# Interface mutations in a nanobody designed against YqfC

The starting design is a 123-residue nanobody (VHH) modelled against strands of YqfC, a sporulation protein from Bacillota.

Target sequence: MLSIDKNQVMIEHYRELTLVSETRIQVTMKSYRITIDGEQLHVLALGKDEILLEGSVQNLAFAYEK

Starting design: DVQLVESGGGLVQPGGSLRLSCVASGFTISRYLMGWVRQAPGKGLEWVSYIVRLGSTKYADSVEGRFAISRDNAKNTLYLQMNRLKPEDTAVYYCAKEYVLAPDPDDGHKAIAGQGTQVTVSS

A model of the two together, with the target as the first chain:
């Protein structure tokens, strides 16, 4: 599950954090991958299966792997 | 200029311990996800651990319980405490600003990493 508030993104039930940069973050979910493009992207916190991001989101892309 | 310099590697017997250090310059490490990756001889890169902006940490299954990532923000330095070392931990260890699990040459994004420090676990 992905939730976006203006400067924060919450991703729940992630499997793996595969790319982190200030302009792009990629997260692998069970059956798809989320790519977040933007500016000043940072990973704030991690839980067991949650990721909290902050930054200015400009684009979201979803790629299904099957 | 952004630089990362790893140190603290060496030859150690199985069961031993090492502490790796990574001194950063050109940026403040506490603002970014910082991580350790390693490359064993003849193998690809394997992520080991990372620490995120607010201090949450994560470890690869193969090292969880034995390795501990930490940072000293006043010294702008990242650490990896490695305990109960095994021969399979033998690798060059790199500290990295931000994270790429599997580089994709077509996407153009790359983590910044240092030169690496060799860890050899052998009797």
């Amino acid at each position: 599950m992905l939730s976006i508030d203006k400067n924060q993104v919450m991703i729940e039930h992630y499997r793996e954090l595969t790319l982190v940069s200030e302009t792009r973050i990629q997260v692998t979910m069970k059956s798809y991958r989320i790519t977040i493009d933007g500016e000043q992207l940072h990973v704030l916190a991690l839980g067991k299966d949650e990721i909290l991001l902050e930054g200015s989101v400009q684009n979201l892309a979803f790629a299904y792997e099957k | 200029d952004v630089q990362l310099v790893e140190s603290g590697g060496g030859l150690v017997q199985p069961g031993g311990s090492l502490r790796l250090s990574c001194v950063a310059s050109g940026f403040t490490i506490s603002r970014y996800l910082m991580g350790w990756v390693r490359q064993a001889p003849g193998k690809g890169l394997e992520w080991v651990s990372y620490i995120v902006r607010l201090g949450s940490t994560k470890y690869a299954d193969s090292v969880e319980g034995r390795f501990a990532i930490s940072r000293d923000n006043a010294k702008n330095t990242l650490y990896l405490q490695m305990n109960r070392l095994k021969p399979e931990d033998t690798a060059v260890y790199y500290c990295a600003k931000e994270y790429v699990l599997a580089p994709d040459p077509d996407d153009g994004h790359k983590a910044i990493a240092g030169q690496g420090t060799q860890v050899t676990v052998s009797s």

All structures and binding effects here come from computation, not experiment. Numbering is sequential along each chain and follows no antibody scheme.

The binder pairs its backbone with two stretches of the target. Binder Arg53 and Leu54 hydrogen-bond to target Val43 and Leu44, while binder Tyr50, Val52 and Ser56 gather around target Leu46. Binder Tyr99 and Leu101 likewise pair with target Val20 and Thr18. Each mutant is compared with the baseline, the best design so far, which is initially the starting design.

## K58I/E98Y

This mutant is classified as strongly affinity-reducing in the prediction. In the baseline, binder Lys58 hydrogen-bonds to target Tyr14, and binder Glu98 to the backbone of target Glu22. Isoleucine cannot make the first bond and tyrosine may be too bulky for the second, but the mutant has no reliable pose to confirm either explanation.

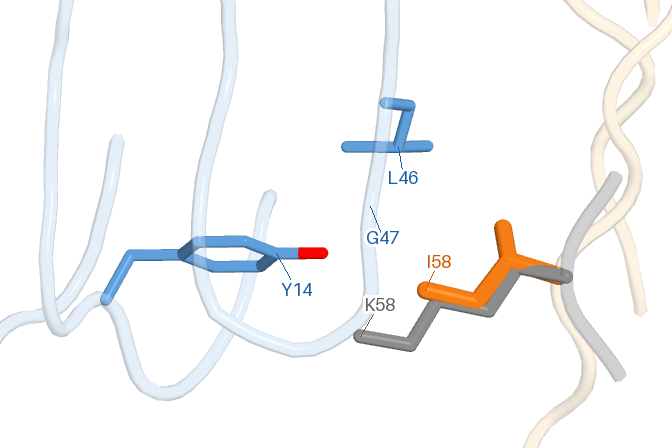
K58I near target Tyr14, Leu46 and Gly47, with the old side chain in gray, the new one in orange and target residues in blue. Throughout, dashed lines are the polar contacts of just the one model drawn; the discussion ignores those that don't recur across predictions.

## V52L/R53W

With V52L/R53W in the binder, predicted affinity falls sharply. Baseline Val52 sits against target Val43, Ala45 and Leu46, and binder Arg53 forms a salt bridge with target Glu54. The mutant cannot be placed with confidence. Its bulkier side chains may crowd the backbone pairing.

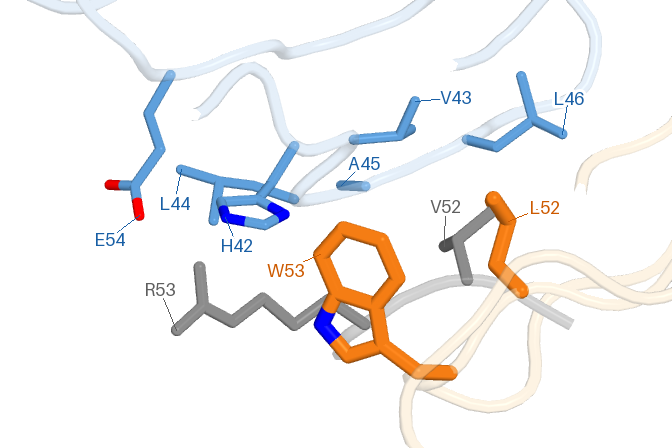
V52L and R53W beside target His42 to Leu46 and Glu54.

## Y50N/V52L

The predicted result for Y50N/V52L is a large loss of binding. Baseline Tyr50 lies against target Leu17 and Leu46, a nonpolar surface that the small, polar asparagine would probably cover poorly. No dependable pose emerges, and V52L may contribute as well.

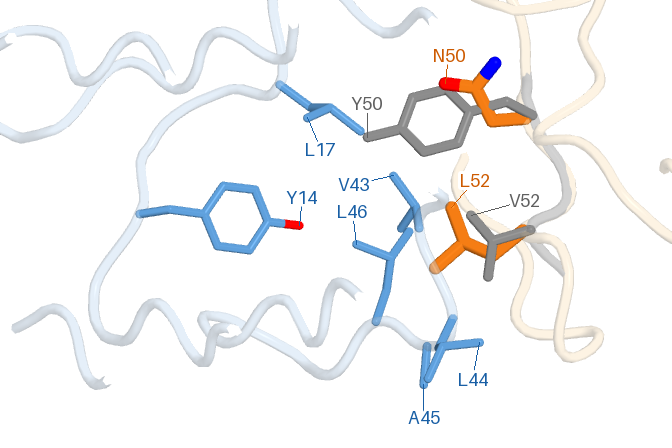
Y50N and V52L laid onto the baseline pose, near target Tyr14, Leu17 and Val43 to Leu46.

## R53K/H109Y

For R53K/H109Y, the model expects binding to hold. Binder Lys53 keeps the positive charge, the salt bridge to target Glu54 and the backbone bond to target Val43. Binder Tyr109 retains histidine's contacts with target Leu19 and Arg24 and adds Ser21, while binder Tyr99 loses touch with target Leu17. The interface changes little, and neither mutation is kept.

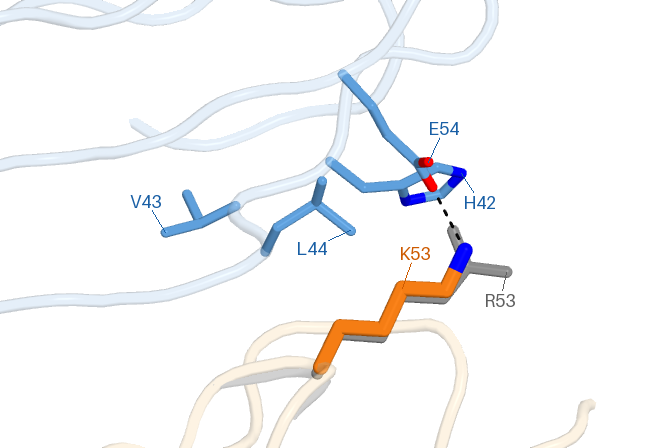
R53K with target His42, Val43, Leu44 and Glu54.

## L33V/L101N

The prediction classes L33V/L101N as affinity-reducing. Binder Val33 still touches target Val20 and adds Val43. Binder Asn101 hydrogen-bonds to target Glu16 but lacks leucine's packing and backbone bond with target Thr18. Binder Val100 gains contacts, whereas Tyr99 loses some and Lys58 loses its bond to target Tyr14. The losses may outweigh the gains, and the baseline stands.

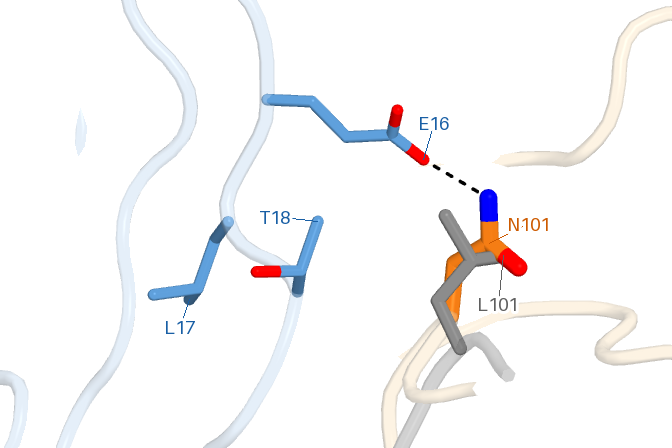
L101N beside target Glu16, Leu17 and Thr18.

## L33F/L101G

When L33F/L101G is introduced, computed affinity drops steeply. No binding mode is well defined. Phenylalanine may be too large where binder Leu33 meets target Val20, while glycine removes the side chain that lay against target Glu16 and Thr18 and may loosen the loop.

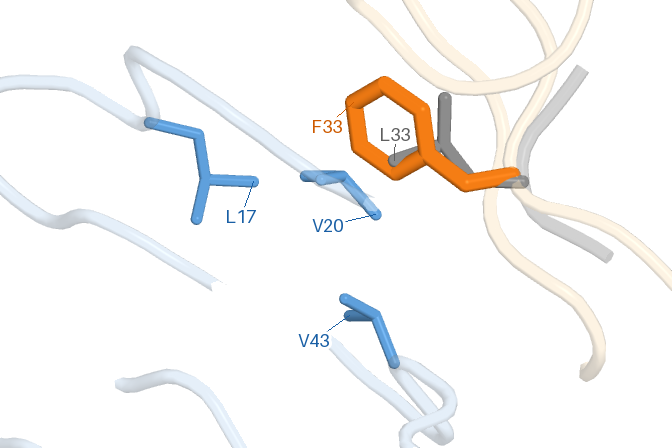
L33F near target Leu17, Val20 and Val43.

## Y32V/V100I

The modelled effect of Y32V/V100I on binding is a loss. Baseline Tyr32 rests against target Glu22 and His42, and binder Val100 against target Leu19. Valine probably cannot span the surface that the aromatic ring covers, although the uncertain pose leaves the role of the larger isoleucine open.

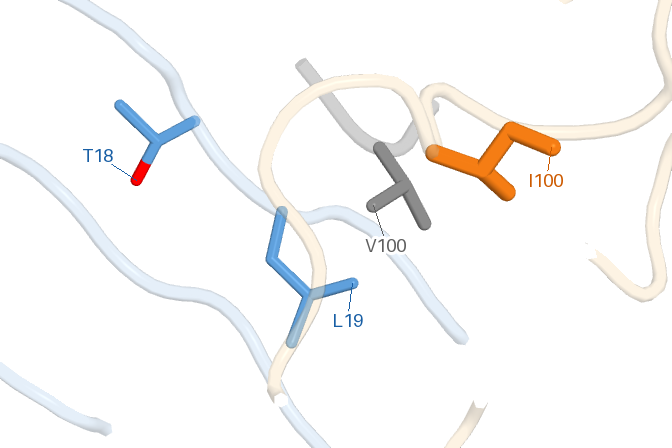
V100I beside target Thr18 and Leu19.

## V52Y/R53L

For V52Y/R53L, binding is expected to fall substantially. The mutant finds no convincing pose. A tyrosine ring may not fit where binder Val52 meets target Val43, Ala45 and Leu46. Leucine also gives up the charge that paired with target Glu54, and the two effects cannot be separated.

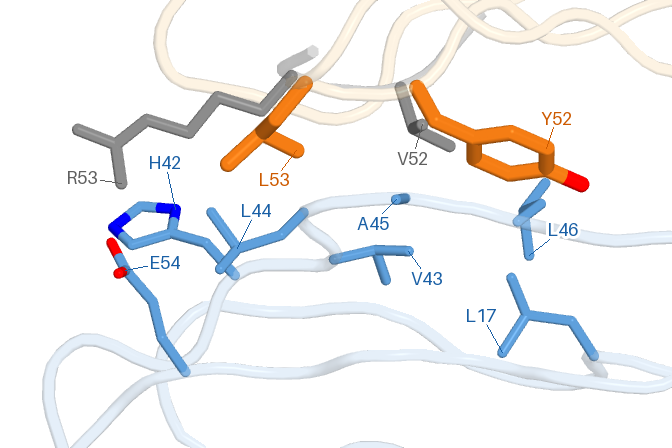
V52Y and R53L laid onto the baseline pose, with target Leu17, His42 to Leu46 and Glu54.

## Y32H/S56T

Y32H/S56T is predicted to be strongly affinity-reducing. Threonine retains the kind of hydroxyl with which binder Ser56 bonds to the backbone of target Leu46, but adds a branch. Histidine offers target Glu22 and His42 a smaller, more polar ring. Without a trustworthy pose, the contacts do not explain so large an effect from such modest changes.

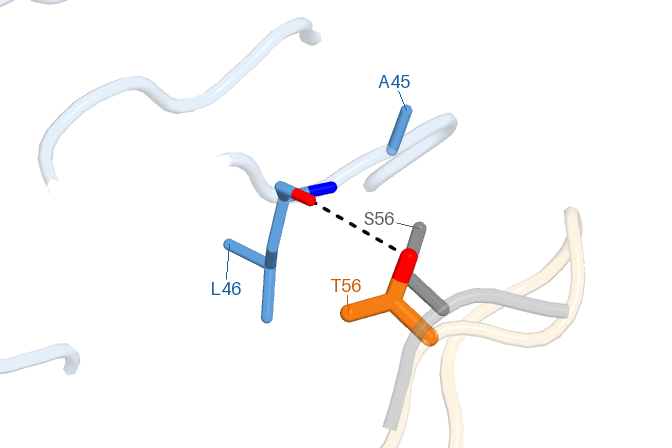
S56T next to target Ala45 and Leu46.

## Y32R/E98D

Putting Y32R/E98D into the binder greatly lowers predicted affinity. Arginine replaces the ring beside target Glu22 and His42 with a flexible, charged chain, and aspartate may be too short to reach the Glu22 backbone as binder Glu98 does. Both are inferences, since the mutant's placement is unresolved.

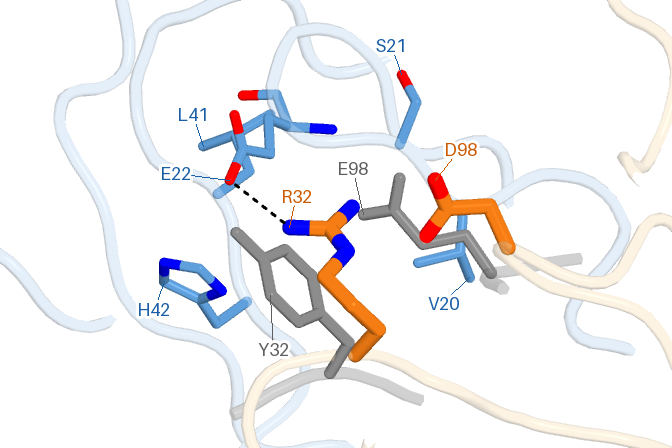
Y32R and E98D near target Val20 to Glu22, Leu41 and His42.

## L54I/S56E

The computed verdict on L54I/S56E is a large loss of binding. Baseline Leu54 both touches target Leu44 and pairs with its backbone, an arrangement that isoleucine's branching near the main chain could disturb. Glutamate at binder position 56 would put a charge beside the nonpolar target Leu46. No reliable pose distinguishes these possibilities.

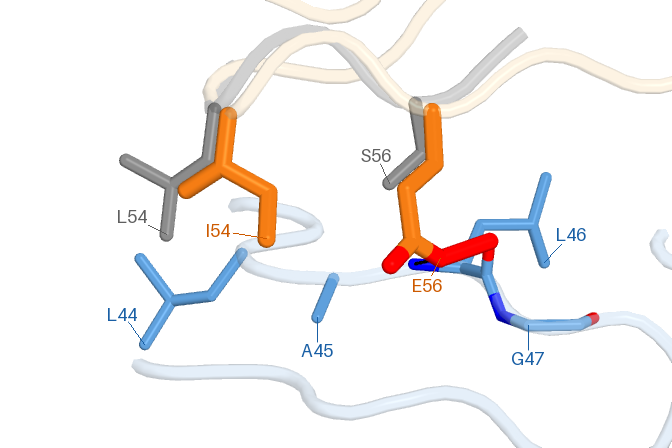
L54I and S56E along target Leu44 to Gly47.

## S56F/D107E

For S56F/D107E, the model expects binding to stay about the same. Binder Phe56 gives up the hydrogen bond to target Leu46 but lies across Ala45 and Leu46, so nonpolar contact may compensate. Binder Asp107 only grazes the target, and Glu107 makes no lasting contact. Nearby, binder Asp106 gains a salt bridge to target Arg24, and binder His109 a hydrogen bond to target Thr23. The baseline is unchanged.

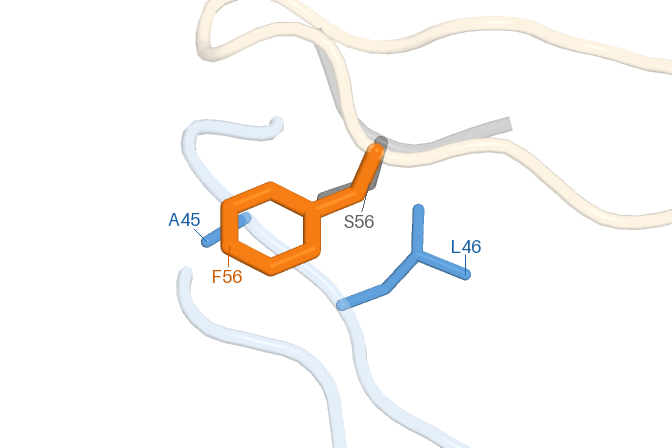
S56F beside target Ala45 and Leu46.

## E98L/H109D

This mutant's predicted class is strongly affinity-reducing. Leucine cannot reproduce the side-chain hydrogen bond from binder Glu98 to target Glu22, and aspartate replaces the His109 ring with a short, charged group beside target Leu19 and Arg24. Either change could matter, and the new contacts cannot be assigned with confidence.

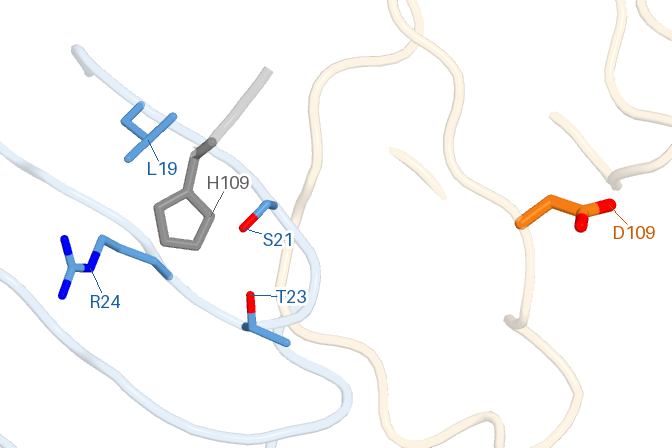
H109D laid onto the baseline pose, near target Leu19, Ser21, Thr23 and Arg24.

## L54Y/S56L

With L54Y/S56L, modelled affinity falls far below the baseline. No clear pose results. Leucine removes the hydrogen bond from binder Ser56 to target Leu46, but S56F/D107E tolerates that loss. Suspicion therefore leans toward the bulky tyrosine where binder Leu54 meets target Leu44, although it is not tested alone.

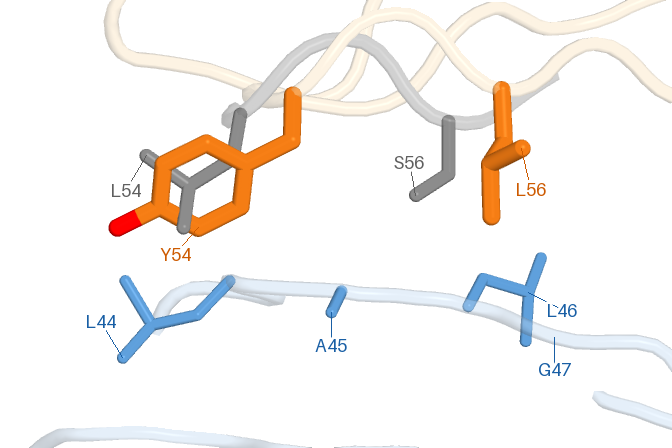
L54Y and S56L along target Leu44 to Gly47.

## R53V/D104Y

The binding prediction for R53V/D104Y is a gain. Binder Val53 loses the salt bridge to target Glu54, keeps the backbone bond to target Val43, and now nestles against Val43 as well as Leu44. Valine's preference for strands plausibly suits this pairing. Binder Tyr104 reaches target Arg33, where aspartate made no stable contact, while binder Tyr99 loses its packing with target Leu17 and Thr18. Either mutation may be responsible, and both enter the baseline.

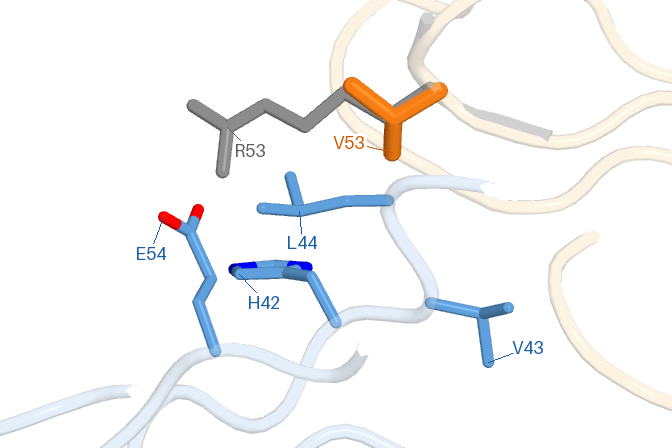
R53V with target His42, Val43, Leu44 and Glu54.

## R31D/V53L

For R31D/V53L, the model expects binding to fall. Binder Asp31 keeps the backbone hydrogen bond to target His42, and binder Leu53 keeps valine's contacts while also touching His42. The contacts thus do not explain the decline. The charge reversal or leucine's weaker strand preference may contribute, and the baseline retains Arg31 and Val53.

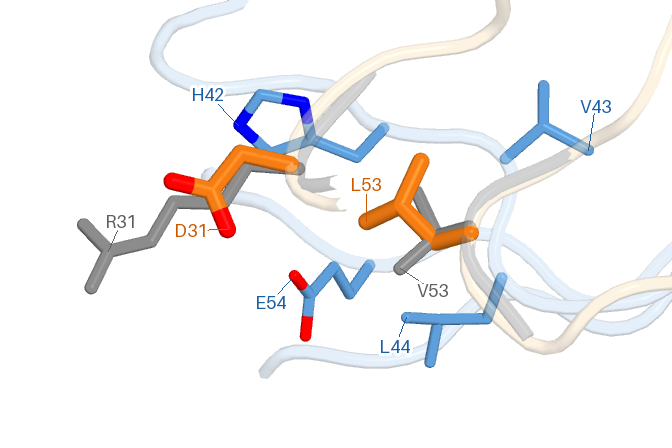
R31D and V53L near target His42 to Leu44 and Glu54.

## L101P/P103K

L101P/P103K is classified as affinity-enhancing in the prediction. Binder Pro101, which has no amide hydrogen, loses the backbone bond to target Thr18 and only brushes the strand. Binder Lys103, unlike the proline it replaces, engages the target through a salt bridge to Glu16 and contact with Thr18. Binder Val100 adds contacts with target Leu17 and Thr18, while binder Leu33, Tyr50 and Val52 shed some packing. The new charge pair and a reseated loop may outweigh the losses, and both mutations are carried forward.

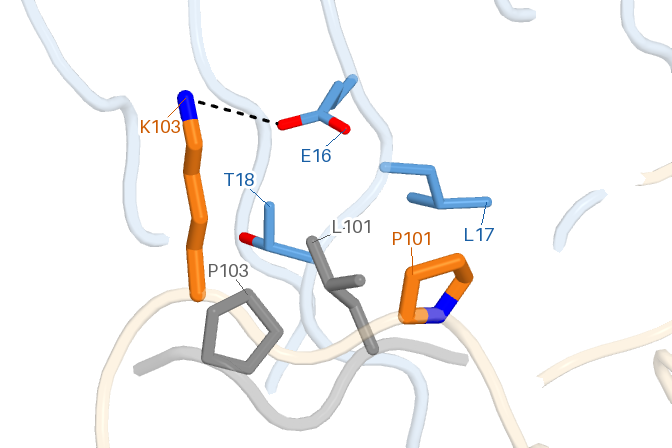
L101P and P103K beside target Glu16, Leu17 and Thr18.

## A102P/G108Y

When A102P/G108Y is added, predicted affinity rises. Baseline Ala102 only skims target Thr18, and neither Pro102 nor Tyr108 touches the target consistently, so direct contacts do not account for the gain. Adding proline and removing glycine both restrict the backbone, which may steady the loop in its bound shape. This mutant becomes the baseline.

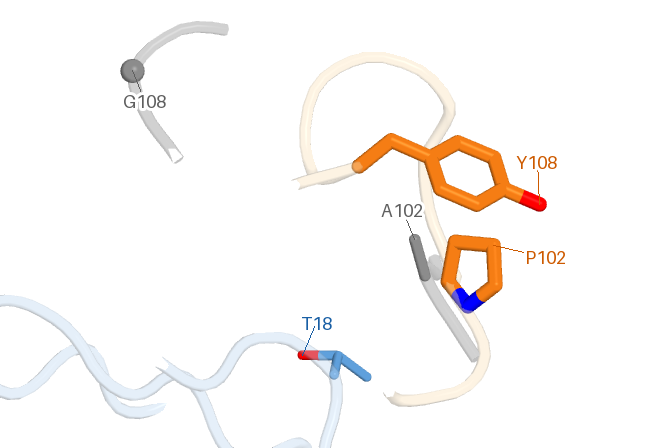
A102P and G108Y with target Thr18.

## Y32S/K103P

The predicted outcome for Y32S/K103P is a large loss of binding. Serine removes the ring that meets target Glu22 and His42, and proline removes the charge that pairs with target Glu16. Both could contribute, but the mutant has no credible pose. Neither mutation is kept.

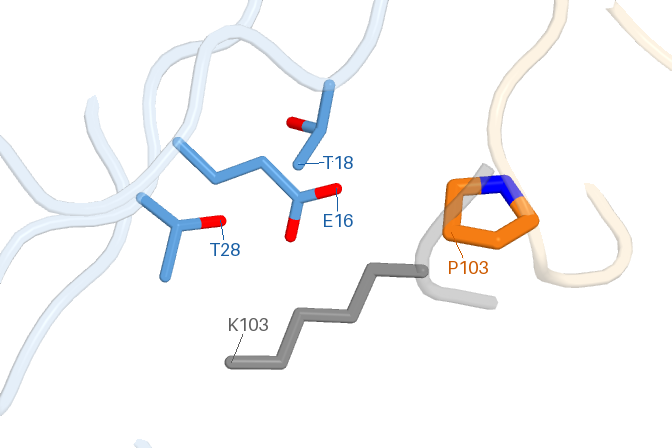
K103P near target Glu16, Thr18 and Thr28.

## R53V/L101P/A102P/P103K/D104Y/G108Y

The best design overall carries these six mutations. It is predicted to bind far better than the starting design, and its interface is modelled with moderate confidence.

Final design: DVQLVESGGGLVQPGGSLRLSCVASGFTISRYLMGWVRQAPGKGLEWVSYIVVLGSTKYADSVEGRFAISRDNAKNTLYLQMNRLKPEDTAVYYCAKEYVPPKYPDDYHKAIAGQGTQVTVSS

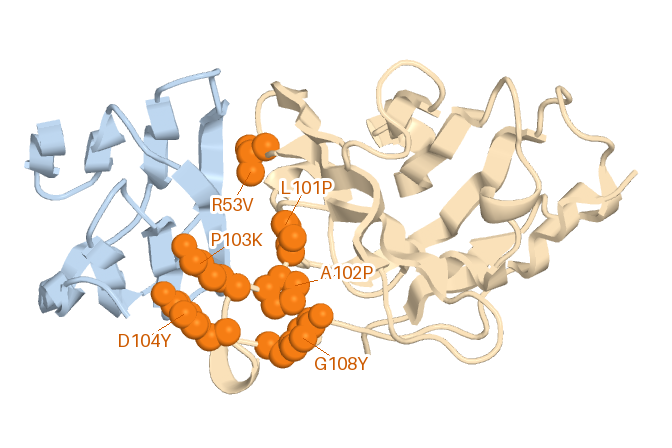
The final complex, with the target in pale blue, the binder in pale orange and side chains that differ from the start as orange spheres.

## What YqfC wants from a binder

The predictions favor backbone pairing between binder positions 53 and 54 and target Val43 and Leu44, supported by the aliphatic side chains of Val52, Val53 and Leu54. A salt bridge to target Glu54 appears dispensable. Binder Tyr50, Ser56 and Lys58 surround target Leu46, with Lys58 also bonding to target Tyr14. Binder Tyr32 supplies an aromatic ring against target Glu22 and His42.

Along target Glu16 to Ser21, the favored design uses binder Val100 for nonpolar packing, Glu98 beside target Val20 and Ser21, and a positive Lys103 opposite target Glu16. Binder Tyr104 and Asp107 meet target Arg33 with a ring and a negative charge. Every improved mutant includes a change in this long binder loop, where added rigidity may also help.

The predictions argue against enlarging binder Val52 or replacing Tyr32, Leu54 or Glu98, since every mutant that does so fares worse. Each carries a second mutation, however, so these cautions rest on recurring patterns and not on isolated effects.